Engineer: The target is a Roadblock/LAMTOR2 domain-containing protein from Natrialbaceae, possibly just one domain of it, and the binder is a nanobody.

Target sequence: MTDPDSTYGEVVAYARDDLGDDLRAVDYFDSTEYASLYIRDDVAGLYTESEFERMSVERMSNLLNVSFFEGIYDVGDFQYSVRRFDEALLIFIPVSDSSGLVISTEVDLSTSIVRFAEECFDLAQAATE

Starting nanobody: QVQLQESGGGLVQAGGSLRLSCAASGTTVSGKSMGWYRQAPGKQREWVAGIWVVDSTSYADFVKGRFTISRDNAKNTVFLQMNSLKPEDTAVYYCNRVIWRLGGQEQPWGKGTQVTVSS

Backbone model:
């Protein structure tokens, strides 16, 4: 079993350095576990264990959709997606067929979310080489 | 075979201090997300503090300003310094990786260490 803390530490370090207090959380998930790699103070108390479990199920469902979309659009491999909510951005980065990262940020960033997500994707890819 | 052993608990009067230790074997604590949790009788286990892969720390609101999580990589140990203790802090304290096992698999926990704060 891969140790996500060791594997994705550079993603967390970059995200913390680039976003500072605008970074809310960095999470890893796969079919057997959900791991919090970083959580900001005020976010850490928001969710129960059962809520984390439900989030994992939803995120595994998103992974299944990756293969479906790649088959339809024929524009290459899926890299990441960004979902915008009123109070957070969620960046989804698949790191294997059965695992991924979700990075949560504030909505009004001083930097480009696209550039941030691209760097996180590149670091995640390098971590699995 | 990761094993985590909690120690340092005891009986202390309100306003006092304790330092809990979490000694790890079969893994290293360096560069890992580690947390302290507590469970009072009849209540669910709740997260207390975390130290993340980049050594930043986070705390539950009910302990913020009173508790400090740290680690000593040479001793392969995570600590929880608990100051200004209140009777409400009475619980068994556990350390663990910040991981949730899924699909009904039980997350392994140590025996914990009892903290009792008298009024």
């Amino acid at each position: 079993m891969t140790d996500p803390d060791s594997t994705y530490g550079e993603v967390v370090a970059y995200a913390r350095d680039d976003l500072g207090d605008d970074l809310r959380a960095v999470d890893y998930f796969d079919s057997t576990e959900y791991a919090s790699l970083y959580i900001r103070d005020d976010v850490a108390g928001l969710y129960t264990e059962s809520e984390f479990e439900r989030m994992s199920v939803e995120r595994m469902s998103n992974l299944l959709n990756v293969s479906f979309f790649e088959g339809i659009y024929d524009v290459g491999d899926f890299q990441y997606s960004v979902r915008r909510f009123d109070e957070a951005l969620l960046i989804f980065i698949p790191v294997s067929d059965s695992s991924g990262l979700v990075i949560s940020t504030e909505v009004d960033l001083s930097t480009s979310i696209v550039r941030f997500a691209e760097e996180c994707f590149d670091l995640a890819q390098a971590a699995t080489e | 075979q990761v094993q985590l052993q909690e120690s340092g608990g005891g009986l202390v009067q309100a306003g006092g201090s304790l330092r809990l230790s979490c000694a790890a074997s079969g893994t290293t604590v360096s560069g890992k997300s580690m947390g302290w949790y507590r469970q009072a009788p009849g209540k669910q286990r709740e997260w207390v503090a975390g130290i993340w892969v980049v050594d930043s720390t986070s705390y539950a609101d009910f302990v913020k300003g009173r508790f400090t999580i740290s680690r000593d990589n040479a001793k392969n140990t995570v600590f929880l310094q608990m100051n200004s203790l209140k009777p409400e802090d009475t619980a068994v304290y556990y350390c663990n990786r910040v991981i949730w096992r899924l699909g009904g698999q039980e997350q392994p926990w140590g025996k914990g260490t009892q903290v009792t704060v008298s009024s």

Where is the site?

Analyst: It centers on the target's strand from E33 to I39, with nearby loops and helices contributing acidic residues such as D3, D5 and D41 and hydrophobic ones such as V12 and F52. Nanobody numbering runs sequentially along the chain, without an antibody scheme. All structures and outcomes here are computed, and none is confirmed by experiment. Each trial is built on and compared with the reference, the best design so far.

Engineer: What does the replacement S33K do in the nanobody's CDR1?

Analyst: The modelled interaction gets much weaker. S33 hydrogen-bonds through its backbone to target D5 and also bonds to the backbone of S36 and L37. The lysine variant has no reliable placement on the target. A positive charge might seem to suit this acidic surface, but the long side chain probably cannot fit where serine does.

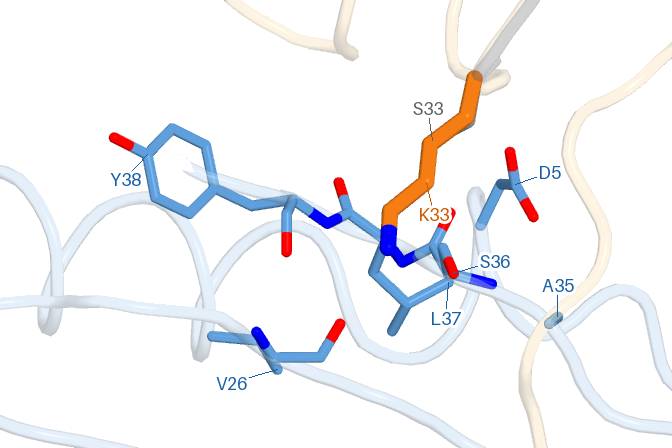
S33K overlaid on the reference pose near target D5, S36 and L37, with the old side chain gray, the new one orange and target residues blue. Here and below, any dashes link polar atoms that lie close in one sampled model; only those that persist from model to model count as bonds in the text.

Engineer: What about G31T+L102S, in CDR1 and CDR3?

Analyst: The predicted effect is strongly negative. G31 only grazes target D5, while L102 pairs its backbone with T32 and rests against T32 and E33. The variant's pose is uncertain. Serine may give up useful packing, or threonine may restrict a flexible turn, but the two cannot be separated.

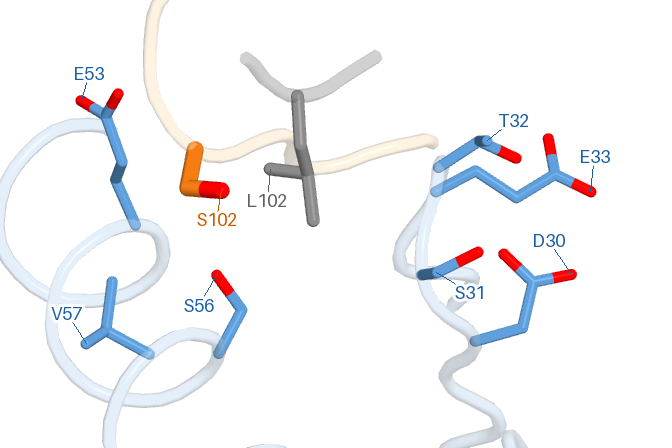
L102S with target T32, E33 and S56.

Engineer: And K32I+S56A, in CDR1 and CDR2?

Analyst: This is a far poorer predicted binder, with no dependable pose. K32 forms a salt bridge with target D3 and lies against D5, whereas the nanobody's S56 just brushes R16 and Y38. Losing the positive charge is a plausible cause, though neither replacement is tested alone.

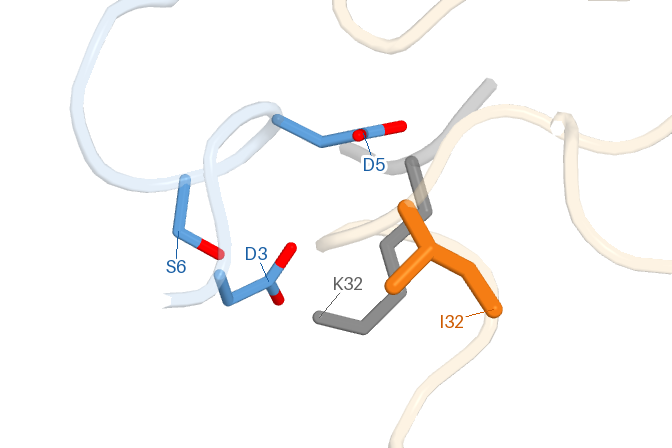
K32I overlaid on the reference pose beside target D3 and D5.

Engineer: How does S33T fare?

Analyst: It is computed to be unfavorable, though less so than lysine. Threonine keeps a hydroxyl that could in principle reach the backbone of target S36 and L37, yet no convincing complex emerges. Its extra methyl group may crowd the strand.

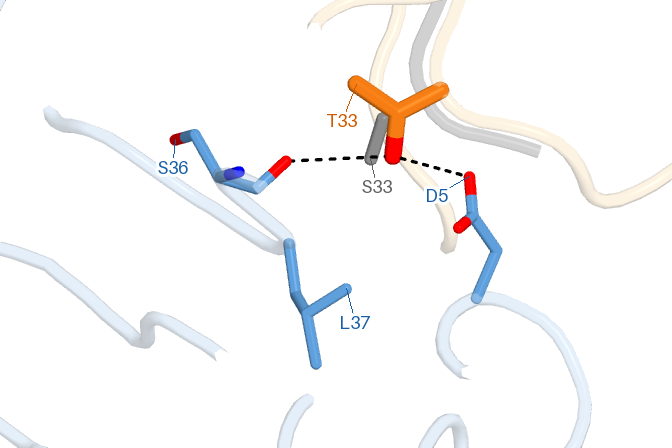
S33T with target D5, S36 and L37.

Engineer: And S33P?

Analyst: The modelled interaction gets weaker, and the pose is again unresolved. Proline has neither a backbone NH to offer target D5 nor a hydroxyl for S36 and L37, which probably costs serine's hydrogen bonds.

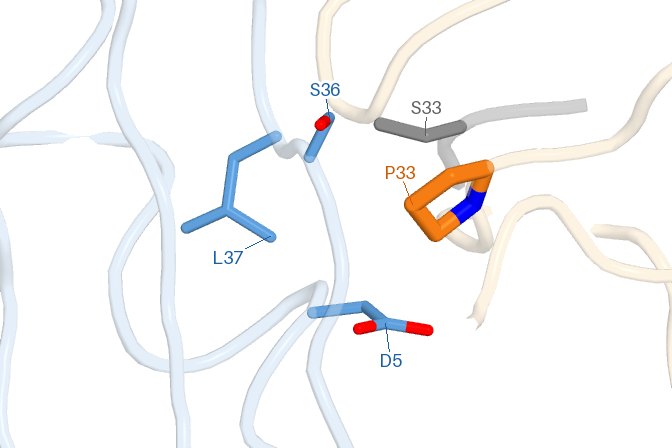
S33P beside target D5, S36 and L37.

Engineer: What happens with V98M in CDR3?

Analyst: It is predicted to be highly advantageous and becomes the reference. V98 makes a backbone-to-backbone hydrogen bond with target S36 and packs against it. Methionine keeps the bond without that packing, so the contacts do not explain the gain.

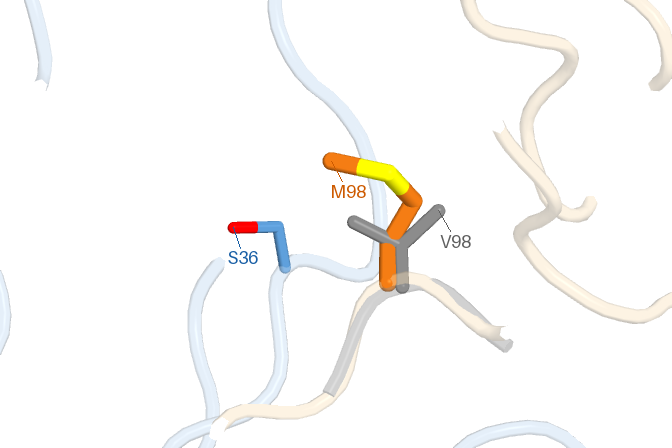
V98M next to target S36.

Engineer: Next door, what does I99H do?

Analyst: The predicted effect is positive, so H99 joins M98 in the reference. Isoleucine lies against target E33 and A35. Histidine keeps those contacts, reaches P4, and hydrogen-bonds to D5 and E33. A polar ring likely suits this acidic patch because it can both pack and donate hydrogen bonds.

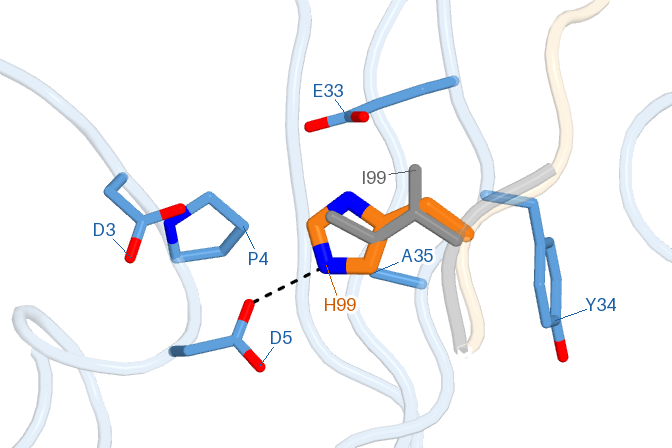
I99H among target P4, D5, E33 and A35.

Engineer: What about W100I+L102Q, both in CDR3?

Analyst: The pair is computed to be very unfavorable. W100 pairs its backbone with target Y34 and nestles against Y34, E49 and F52, while L102 now touches the target's S56 as well as T32 and E33. The variant cannot be placed with confidence. Shrinking the tryptophan or making the leucine polar could each disturb that packing.

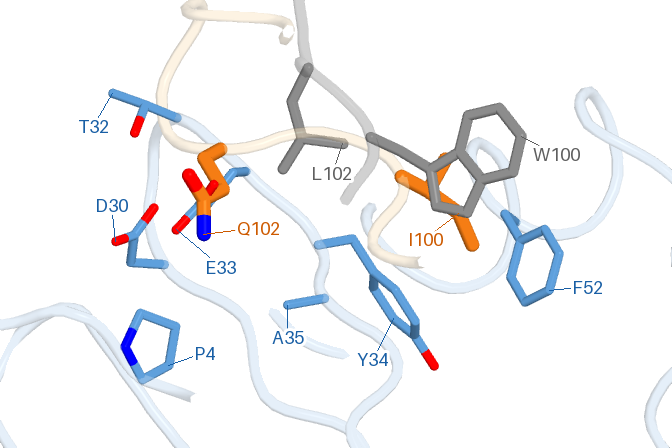
W100I+L102Q overlaid on the reference pose near target T32, E33, Y34 and F52.

Engineer: And H99Q+L102S?

Analyst: The modelled interaction gets far weaker, leaving no trustworthy pose. Glutamine can donate hydrogen bonds, but lacks the ring that H99 sets against target P4 and A35. Serine offers less surface than leucine to T32 and E33. L102S has now appeared in two unfavorable pairs, which makes it suspect without isolating it.

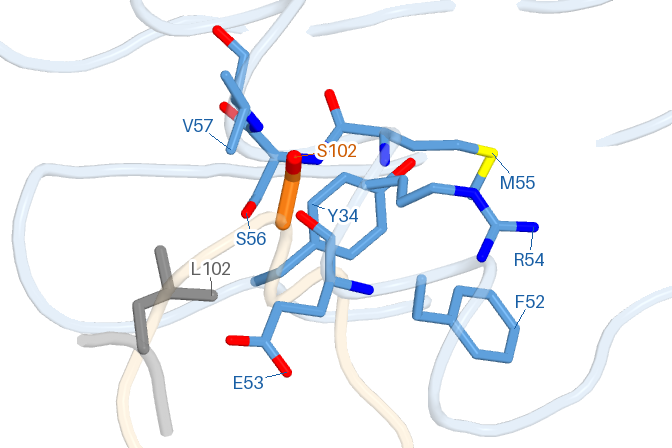
L102S overlaid on the reference pose near target F52, E53 and S56.

Engineer: How about W52T+L102M?

Analyst: They are predicted to be severely damaging, and the complex is poorly defined. W52, in CDR2, covers target L37, Y38 and I39 and hydrogen-bonds to the I39 backbone. Threonine is probably too small to do the same. Methionine is a milder change from leucine, but its share of the loss is unknown.

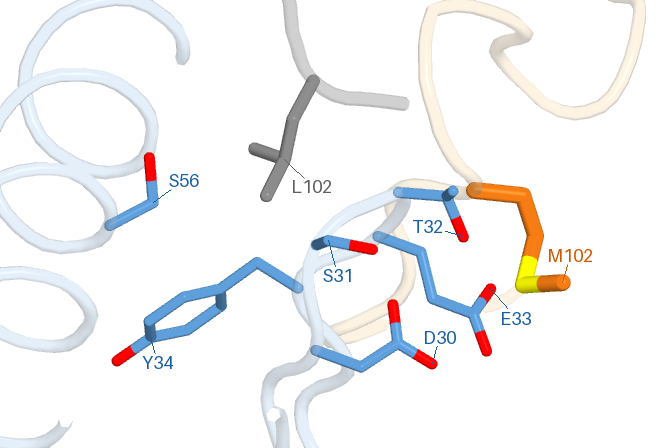
L102M overlaid on the reference pose beside target T32, E33 and S56.

Engineer: What does W100V do alone?

Analyst: It gives a much poorer predicted binder with no settled pose. Valine could still pair its backbone with target Y34, so the likelier loss is tryptophan's broad contact with Y34, E49 and F52.

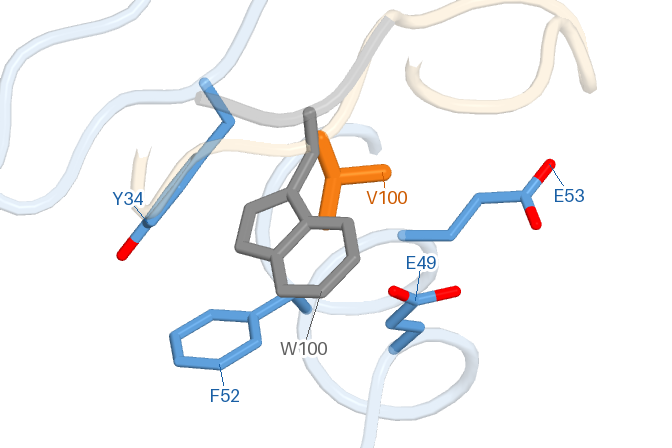
W100V with target Y34, E49 and F52.

Engineer: And W100L?

Analyst: Here too the predicted effect is strongly negative and the placement uncertain. Leucine reaches farther than valine, but hydrophobicity alone seems insufficient. The surface around target Y34 and F52 appears to favor a large, flat aromatic group.

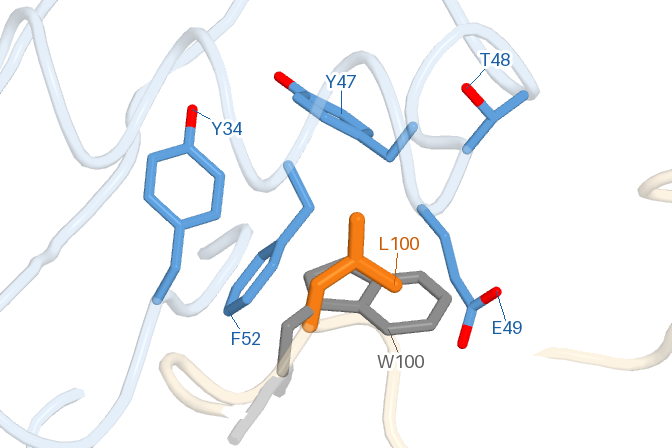
W100L near target Y34, E49 and F52.

Engineer: What comes of S58T in CDR2?

Analyst: The modelled interaction gets weaker. S58 hydrogen-bonds to the backbone of target I39 and to D41. Threonine keeps the I39 bond and the packing on D41 and adds contact with R40, but loses the D41 bond. Elsewhere, the nanobody's G104 gains a backbone hydrogen bond to E53. The added methyl may position the hydroxyl less well, and the new contacts apparently do not compensate.

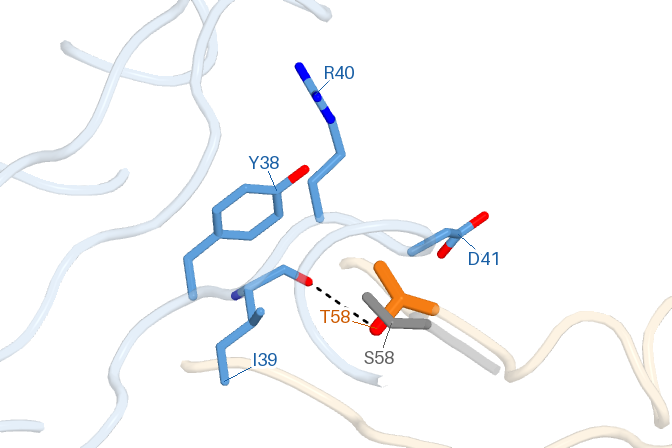
S58T beside target I39, R40 and D41.

Engineer: What about Y59H+M98N, in CDR2 and CDR3?

Analyst: The combination is computed to be favorable and becomes the reference. H59 retains tyrosine's backbone hydrogen bond to target D41. N98 retains the backbone pairing with S36 but drops the packing that methionine makes there in the outgoing reference. Elsewhere in the nanobody, S58 shifts its D41 hydrogen bond to that residue's backbone, S33 loses its bond to L37, and K64 stops packing against D41. These changes offer no clear reason for the gain, and neither replacement can take the credit alone.

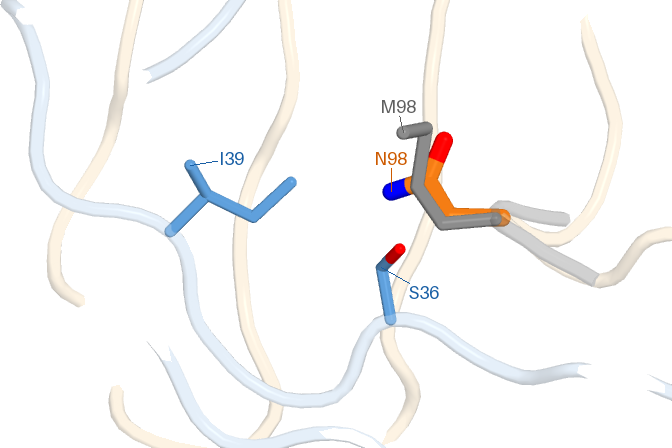
M98N with target S36 and I39.

Engineer: What does S33N do on this reference?

Analyst: It is predicted to be very damaging. Serine still bonds to target D5 and the S36 backbone, whereas the asparagine variant finds no credible pose. Together with lysine, threonine and proline, this suggests a tight space that suits serine's small size and hydroxyl.

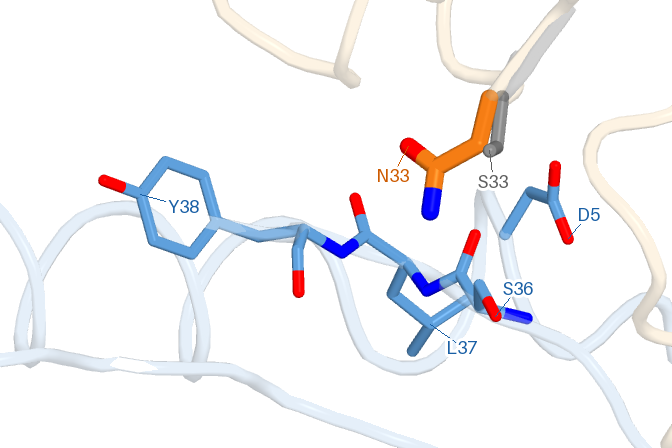
S33N overlaid on the reference pose near target D5, S36 and L37.

Engineer: Which design is best overall?

Analyst: The one carrying Y59H+V98N+I99H relative to the start. It is a far better predicted binder, with a confidently modelled interface.

Its sequence: QVQLQESGGGLVQAGGSLRLSCAASGTTVSGKSMGWYRQAPGKQREWVAGIWVVDSTSHADFVKGRFTISRDNAKNTVFLQMNSLKPEDTAVYYCNRNHWRLGGQEQPWGKGTQVTVSS

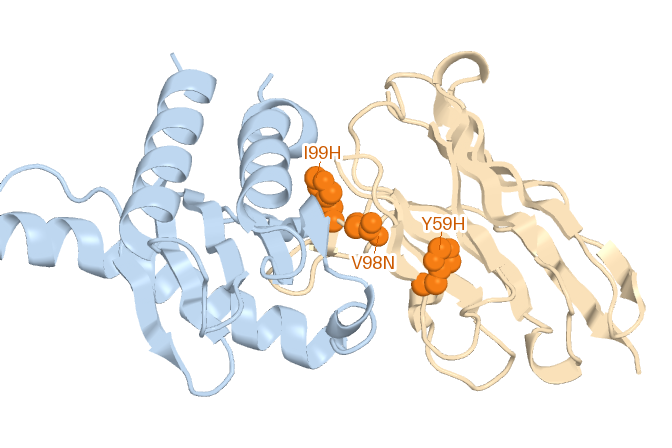
The whole final complex, with the target pale blue, the nanobody pale orange and side chains that differ from the start as orange spheres.

Engineer: So what does this target want from a binder?

Analyst: The predictions favor a CDR3 that pairs its backbone with the target, joining nanobody positions 98, 100 and 102 to S36, Y34 and T32. Position 98 accepts methionine or, alongside H59, asparagine. Position 99 favors histidine, which can hydrogen-bond to target D5 and E33, and position 100 favors tryptophan against E49 and F52. Small serines are preferred at 33 and 58, where they reach the target's backbone.

The modelled interface also uses the nanobody's positive K32, R97 and K64 against target D3, D5 and D41, along with hydrophobic contacts from W47, W52, V53, V54 and L102. Of these, K32, W52 and L102 are changed only in pairs and the rest are untested, so keeping them is a cautious inference. The clearest things to avoid, by these predictions, are bulkier or rigid residues at 33, threonine at 58, and smaller aliphatic side chains in place of W100.